Side-chain changes in a nanobody designed against an archaeal ribonuclease P protein

The target was ribonuclease P protein component 2 from a Candidatus Bathyarchaeota archaeon: MSFSIFSDGVFNEKEVQDAVMESILQLYGLKGLSLIAPTLIEFDEKDQRGIIRCNHSYLRLMRASLAYVTSIRGSGASIIVKKVSGTIKSLKS

The starting binder was this nanobody: QVQLVESGGGLVQPGRSLRLSCAASGYDVSTYFMAWYRQAPGKQRELVASISTDGRTYYADSVKGRFTISRDNGKNTVYLQMNSLKPEDTAVYYCNVLLRGYWGQGTQVTVSS

Structure prediction before any mutation:
């Protein structure tokens, strides 16, 4: 799925990945993290946009985890899902 | 070049304790989520414990209250304290960056009477 970040702050890939990881762990624990199997494929720091892959069977949980994020590195932030697709090419169109 | 070296495994009796160490090089353990995984023979590798960058810890239900993950930033090392060990804890234990592809050789833990 492709996403963008809505915030007054600007974040790097590590900060975004840490926030997503923490959200999944808070909501679903280690087992949920293993089932969702998130991978941050890319993050564009200039545009504050990225692509996350996950186990398609747990897409609902992945989306809930993204929606649960309210801050990144102490700054208020929201993660907005733009597209959901099985292919990276479709996400970039 | 990132390297993760696990140590501290061995053969122990049920109810005993072990402390595993994960020494990292080419990688700062304080800047990412670190994790311990284990894989028993014939089973899938499972997450056992994780520690966040700000020190929050998470555990699998099967080890809560018995295992403690910790980190020593000065030594660039992650630990797993395993208390009240059971035969079902028998596995190869791996340290890793959470959800990243850096795997060491692992350390064998065998719990048997």
């Amino acid at each position: 799925m492709s996403f963008s970040i809505f915030s007054d702050g600007v974040f790097n890939e590590k900060e975004v990945q840490d926030a997503v990881m923490e959200s999944i762990l808070q909501l679903y624990g280690l087992k949920g993290l293993s089932l969702i199997a998130p991978t941050l494929i890319e993050f564009d720091e200039k545009d504050q946009r990225g692509i996350i892959r996950c186990n398609h069977s747990y897409l609902r949980l992945m989306r809930a985890s993204l929606a649960y994020v309210t801050s990144i590195r102490g700054s208020g932030a929201s993660i907005i899902v733009k597209k959901v697709s099985g292919t990276i090419k479709s996400l970039k169109s | 070049q990132v390297q993760l070296v696990e140590s501290g495994g061995g053969l122990v009796q049920p109810g005993r304790s072990l402390r595993l160490s994960c020494a990292a090089s080419g990688y700062d353990v304080s800047t990412y989520f670190m994790a311990w995984y284990r894989q028993a023979p014939g089973k899938q590798r499972e997450l056992v414990a994780s520690i966040s960058t700000d020190g929050r810890t998470y555990y699998a239900d099967s080890v809560k209250g018995r295992f403690t993950i910790s980190r020593d930033n000065g030594k660039n090392t992650v630990y797993l304290q395993m208390n009240s060990l059971k035969p079902e804890d028998t596995a190869v234990y791996y340290c890793n960056v959470l959800l990243r592809g850096y795997w060491g050789q692992g350390t064998q833990v065998t719990v048997s009477s």

The site was mostly helical. Binder F33, in CDR1, lay against target D18, M21 and L25, while binder T31 made a backbone hydrogen bond to target K14. In CDR2, R56 formed a salt bridge with target E22, and Y58 hydrogen-bonded to that glutamate while covering target L25 and L30. From CDR3, L98 and L99 met target M21 and L33, with L99 also reaching P38 in a target loop.

Numbering runs sequentially along each chain, with no antibody scheme. Every structure and outcome I describe was computed, and none was measured.

With F33L/Y58W/L98Q/L99A, the binder was expected to bind far less tightly than the starting design. No reliable bound arrangement emerged, so I can only reason from the old contacts. All four positions had covered the target's hydrophobic patch. Shrinking two side chains, making another polar and enlarging the fourth may have spoiled that fit, but none can be blamed individually.

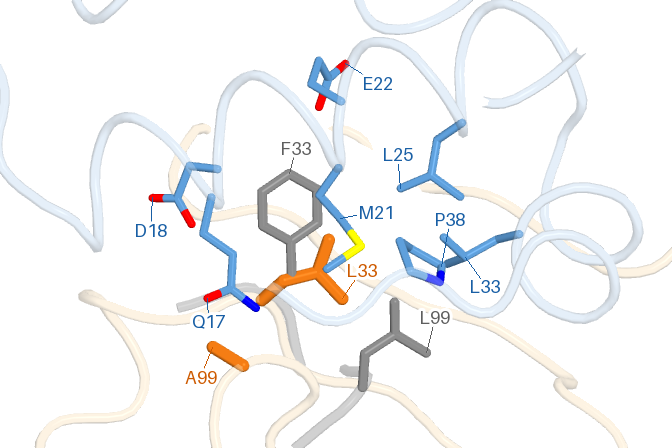
F33L and L99A laid onto the earlier pose near target M21, L25, L33 and P38, with old side chains gray, new ones orange and target residues blue. These views use one predicted model apiece and draw its polar contacts as dashes; the text counts only contacts that most of the models share.

What Y32F/F33I/S52A/Y58A did to predicted binding was reduce it sharply. Binder Y32 and S52 had only grazed target K14 and E22, respectively, whereas the rings of F33 and Y58 had been well engaged. Losing those rings seems the likelier cause, although the variant could not be placed with confidence.

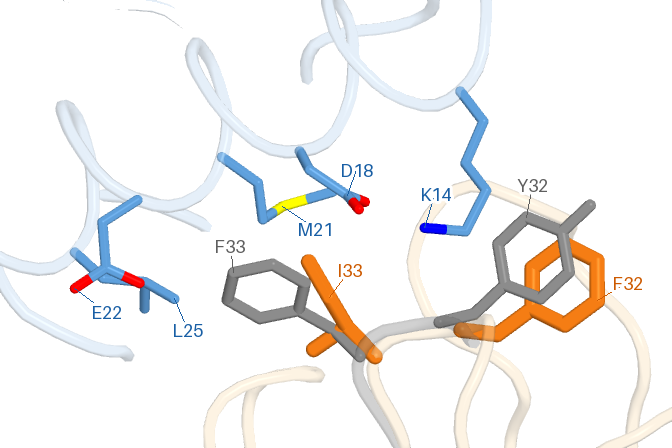
F33I and Y32F laid onto the earlier pose, beside target K14, D18, M21 and L25.

Set against T31I/F33L/T53F, the starting design remained the better predicted binder by far. Binder T31 had bonded to target K14, and T53 had sat at the edge of target K14 and D18. Greasy side chains may suit that charged corner poorly, but the ring at binder position 33 went too, and there was no dependable pose to separate these explanations.

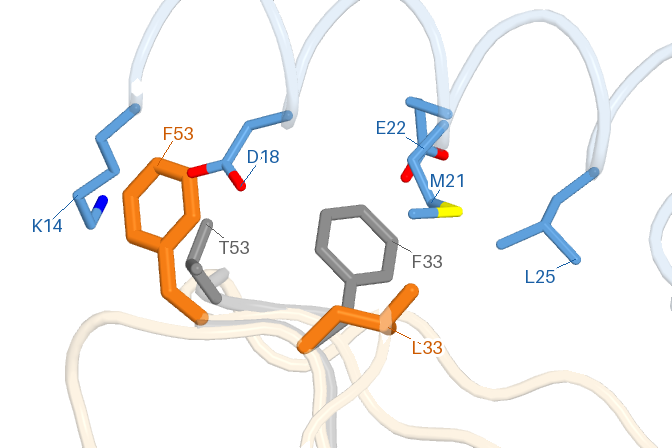
F33L and T53F laid onto the earlier pose, with target K14, D18, M21 and L25.

My read on Y58L alone was a large loss in predicted affinity. Leucine kept hydrophobic character but had neither the tyrosine's flat ring, which lay across target E22, L25 and L30, nor its hydroxyl for bonding to E22. The binder no longer settled convincingly, suggesting that hydrophobicity alone was insufficient here.

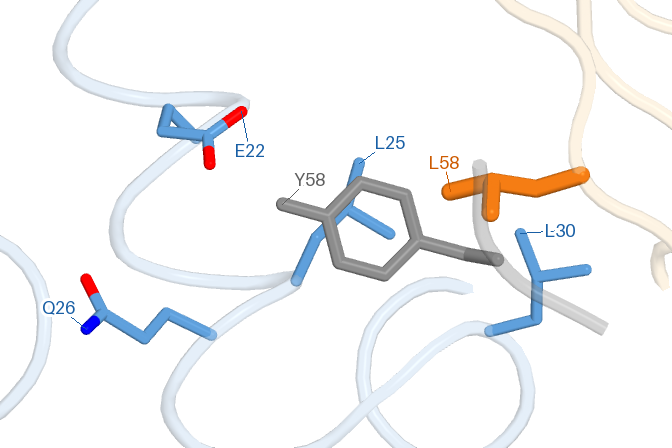
Y58L with target E22, L25, Q26 and L30.

When Y58T was applied, modelled binding went down steeply, again without a trustworthy pose. Threonine offered a hydroxyl, but on a side chain probably too short to reach target E22 or cover the neighboring leucines. The starting design stayed in place.

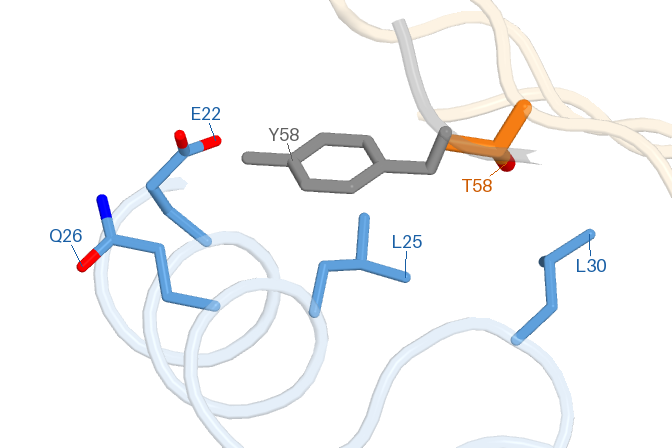
Y58T with target E22, L25, Q26 and L30.

With S50V, the binder was expected to bind far more tightly. This CDR2 serine had only brushed target L30, whereas valine packed against it. Replacing a small polar group with a branched hydrocarbon beside a leucine plausibly filled out the hydrophobic contact. S50V was carried forward as the best design so far.

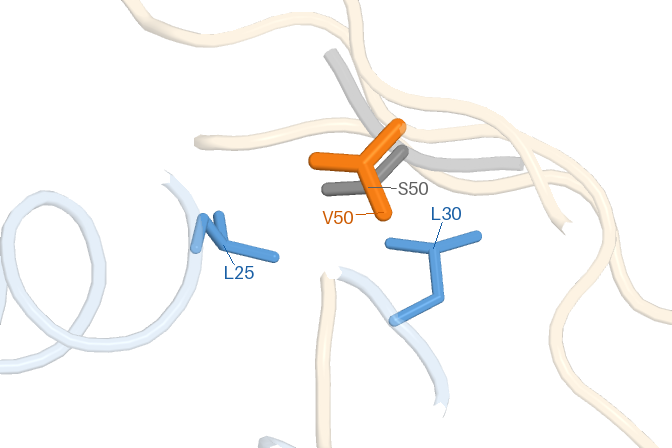
S50V beside target L25 and L30.

What D28T/F33W/Y58L did to computed binding, relative to the S50V design, was reduce it. The pose shifted. Binder W33 reached target Q17 and hydrogen-bonded to D18, as did binder T53, but T31 and Y32 let go of target K14. Binder L58 kept target L25 and L30 while losing E22 and Q26, and position 28 made no lasting contact either way. The leucine may have outweighed any benefit from tryptophan, and the set was dropped.

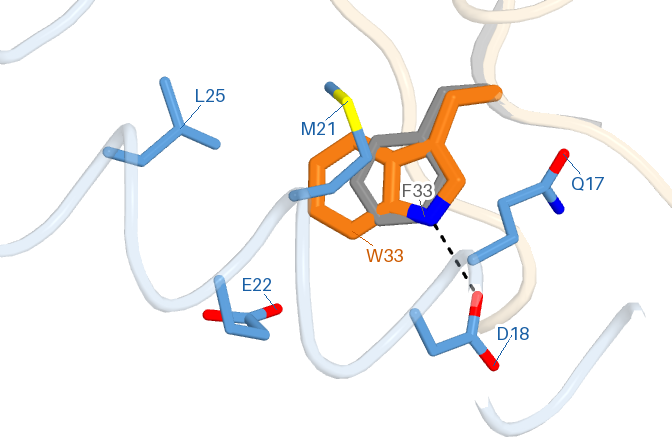
F33W, with the old binder laid onto the new pose, among target Q17, D18, M21, E22 and L25.

Against F33R/S52K/Y58N, the best design so far remained much the stronger predicted binder. A charge replaced the ring lying on target M21 and L25, a long lysine replaced a serine near target E22, and a short amide replaced the tyrosine. No credible complex resulted. My inference is that positive charge near the target's acidic residues could not make up for both lost rings.

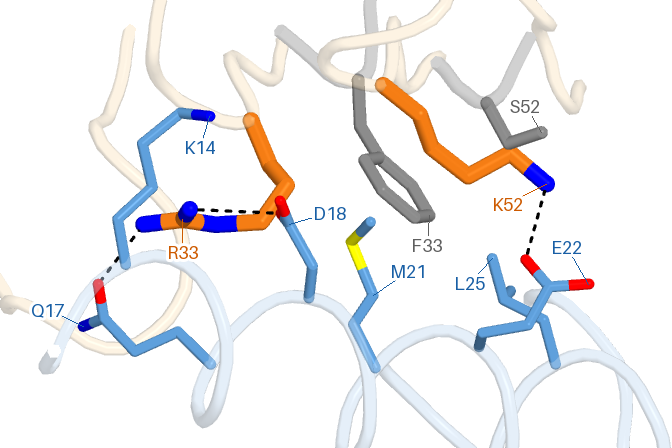
F33R and S52K with target D18, M21, E22 and L25.

My read on Y32N/F33W/T57P/R100K was a gain in predicted affinity. Binder W33 still covered target M21, E22 and L25, and added a hydrogen bond to D18, plus packing and a backbone hydrogen bond with Q17. Tryptophan combines a broad ring with a hydrogen-bond donor, which seems suited to this mixed surface. In CDR3, K100 formed a salt bridge with target E13, where arginine had held no stable contact.

Binder N32 gave up the tyrosine's packing on target K14, and P57 stayed off the target. Elsewhere, binder T31 switched its backbone bond from target K14 to Q17 and framework L47 gained target L33 and S34, while binder V50 lost its packing on L30 and Y58 its bond to E22. No single substitution can take the credit, and all four were carried forward.

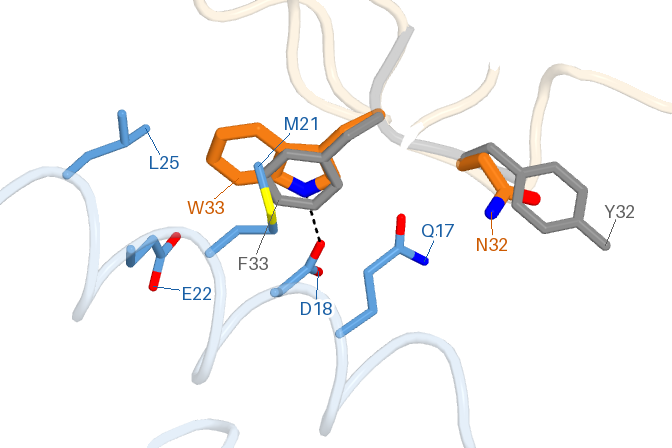
F33W and Y32N, with the old binder laid onto the new pose, near target Q17, D18, M21 and L25.

When N32K/R56K/L99F was applied to that design, predicted binding went down. Binder K56 lost the salt bridge with target E22 despite keeping its charge. F99 touched more of the target, including V20, T39 and I52, but lost the backbone-to-backbone hydrogen bond that L99 had by now made with L40 in a target strand. Binder W33 also lost its backbone bond to Q17, while position 32 stayed marginal. Extra packing apparently did not repay the lost polar contacts.

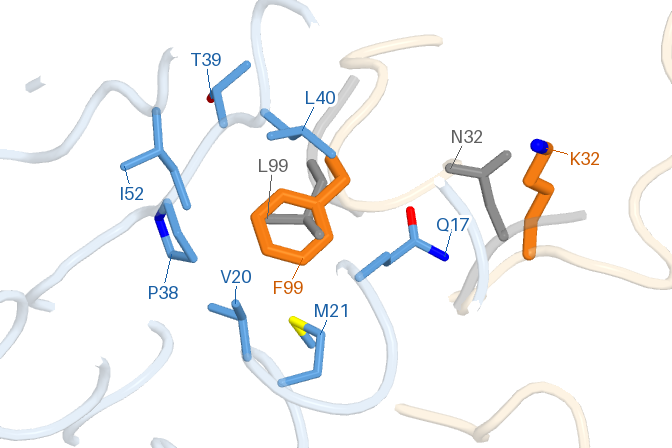
L99F and N32K with target Q17, V20, M21, T39, L40 and I52.

With T31S, the binder was expected to bind about as tightly as before. Serine preserved the backbone hydrogen bond to target Q17, so the threonine's methyl group seemed to matter little. The best design so far kept T31.

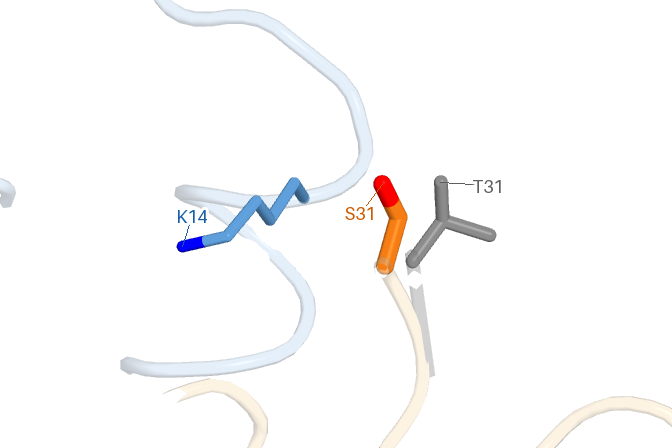
T31S beside target K14.

What L99D did to modelled binding was reduce it greatly. Leucine had rested against target Q17, M21, P38 and L40. Aspartate instead touched T39 and hydrogen-bonded to the L40 backbone, without the former backbone-to-backbone pairing. Binder T31 and W33 also lost their hold on target Q17. A carboxylate was probably costly in this largely hydrophobic spot, and L99 stayed.

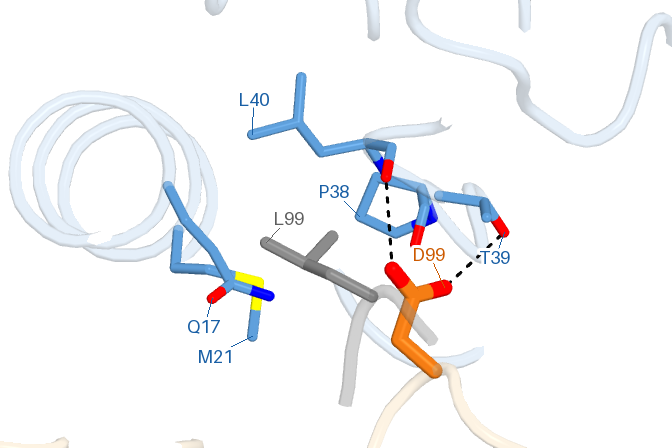
L99D with target Q17, M21, P38, T39 and L40.

V50T/Y59R/L98A roughly matched the best design so far as a predicted binder. Before and after, all three positions only skimmed the target: 50 near L25 and L33, 59 near L30, and 98 near Q17 and M21. Binder L47 lost target S34 with no evident net cost. Valine at 50, so helpful earlier, seemed less important in this pose. These substitutions were not kept.

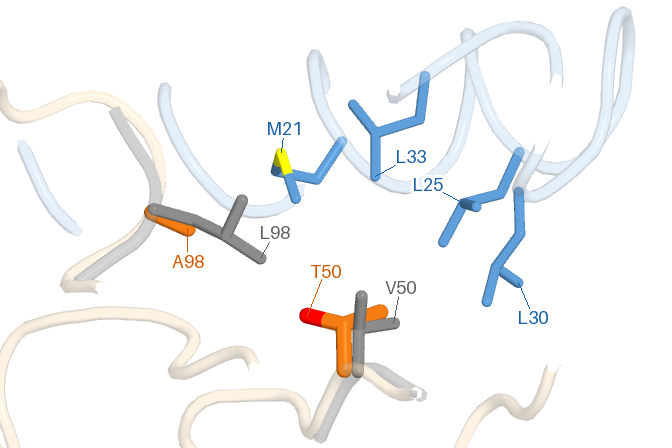
V50T and L98A with target M21, L25, L30 and L33.

My read on D28T/M34L/Y58R was a gain in computed affinity. Binder Y58 had been lying on target L25 and L30, no longer bonded to E22. Arginine formed a salt bridge with E22 while still packing against L25, as its long stem and charged tip allow, and binder L98 closed onto target M21. Positions 28 and 34 in CDR1 had no persistent target contact, making R58 the likeliest contributor, though it was not tested alone. All three were carried forward.

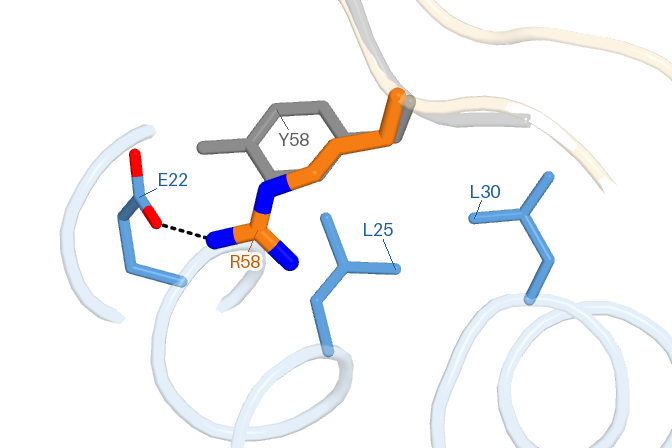
Y58R with target E22, L25 and L30.

When N32I was applied, predicted binding went down. Isoleucine packed against target Q17, which asparagine had scarcely reached, and binder R58 gained contact with target L30. These added contacts do not explain the loss. N32 was retained.

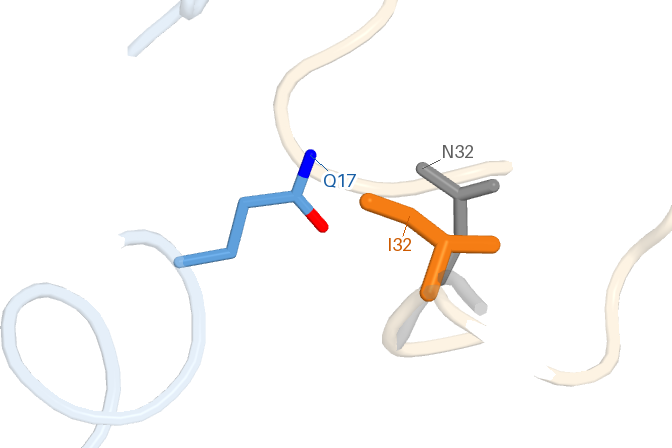
N32I beside target Q17.

With N32Q/T53S/L99Y, the binder was expected to bind far less tightly. Binder Q32 remained peripheral, and S53 kept the hydrogen bonds to target K14 and D18 but lost the packing on K14. Y99 gave up target Q17 and the backbone pairing with L40, lying against M21, L33, A37, P38 and T39 and bonding to the L33 backbone. I suspect the ring was too bulky to preserve the pairing, though the other substitutions may have contributed.

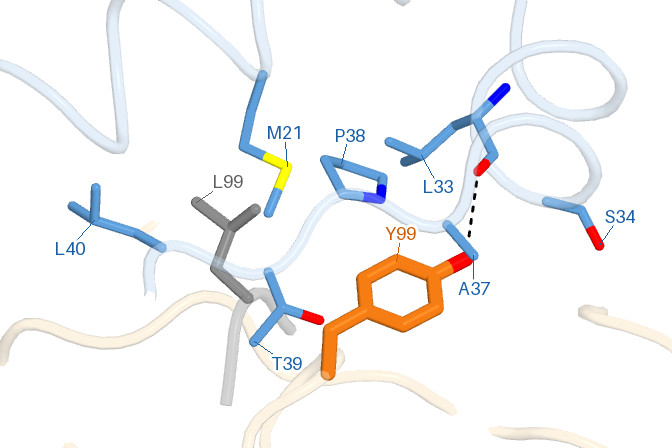
L99Y with target M21, L33, A37, P38, T39 and L40.

The best design overall was therefore D28T/Y32N/F33W/M34L/S50V/T57P/Y58R/R100K, predicted to bind far better than the start, with a confidently modelled interface. Its sequence was: QVQLVESGGGLVQPGRSLRLSCAASGYTVSTNWLAWYRQAPGKQRELVAVISTDGRPRYADSVKGRFTISRDNGKNTVYLQMNSLKPEDTAVYYCNVLLKGYWGQGTQVTVSS

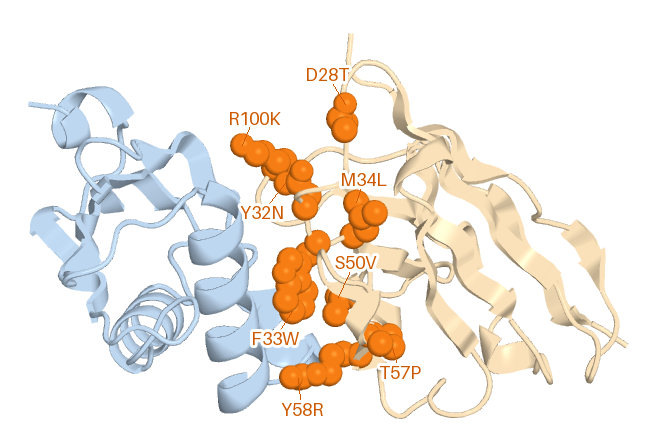
The whole final complex, with the target pale blue, the binder pale orange and side chains that differ from the start as orange spheres.

So what does this target want from a binder? The predictions favor hydrophobic cover over target M21, L25, L30 and L33, surrounded by polar partners. At binder position 33 they favor a large aromatic, with tryptophan also bonding to target D18. At 99 they favor leucine, which fits against target M21 and P38 while its backbone pairs with L40. At 58 they favor a side chain long enough to cover target L25 and polar enough to engage E22, such as tyrosine or, in the best design, arginine.

Around that core, the favored design pairs binder R56 with target E22, K100 with E13, T53 with K14 and D18, the backbone at 31 with Q17, and L47 with L30 and L33. Valine at binder position 50 helped greatly in the starting pose, though it seemed to matter less later.

The predictions argue against short side chains at binder position 58, aspartate at 99 and isoleucine at 32. Less directly, because these came only in combinations, they also argue against removing the ring at 33, putting a ring at 99 or swapping R56 for lysine. Touching more of the target was no guarantee of better predicted binding.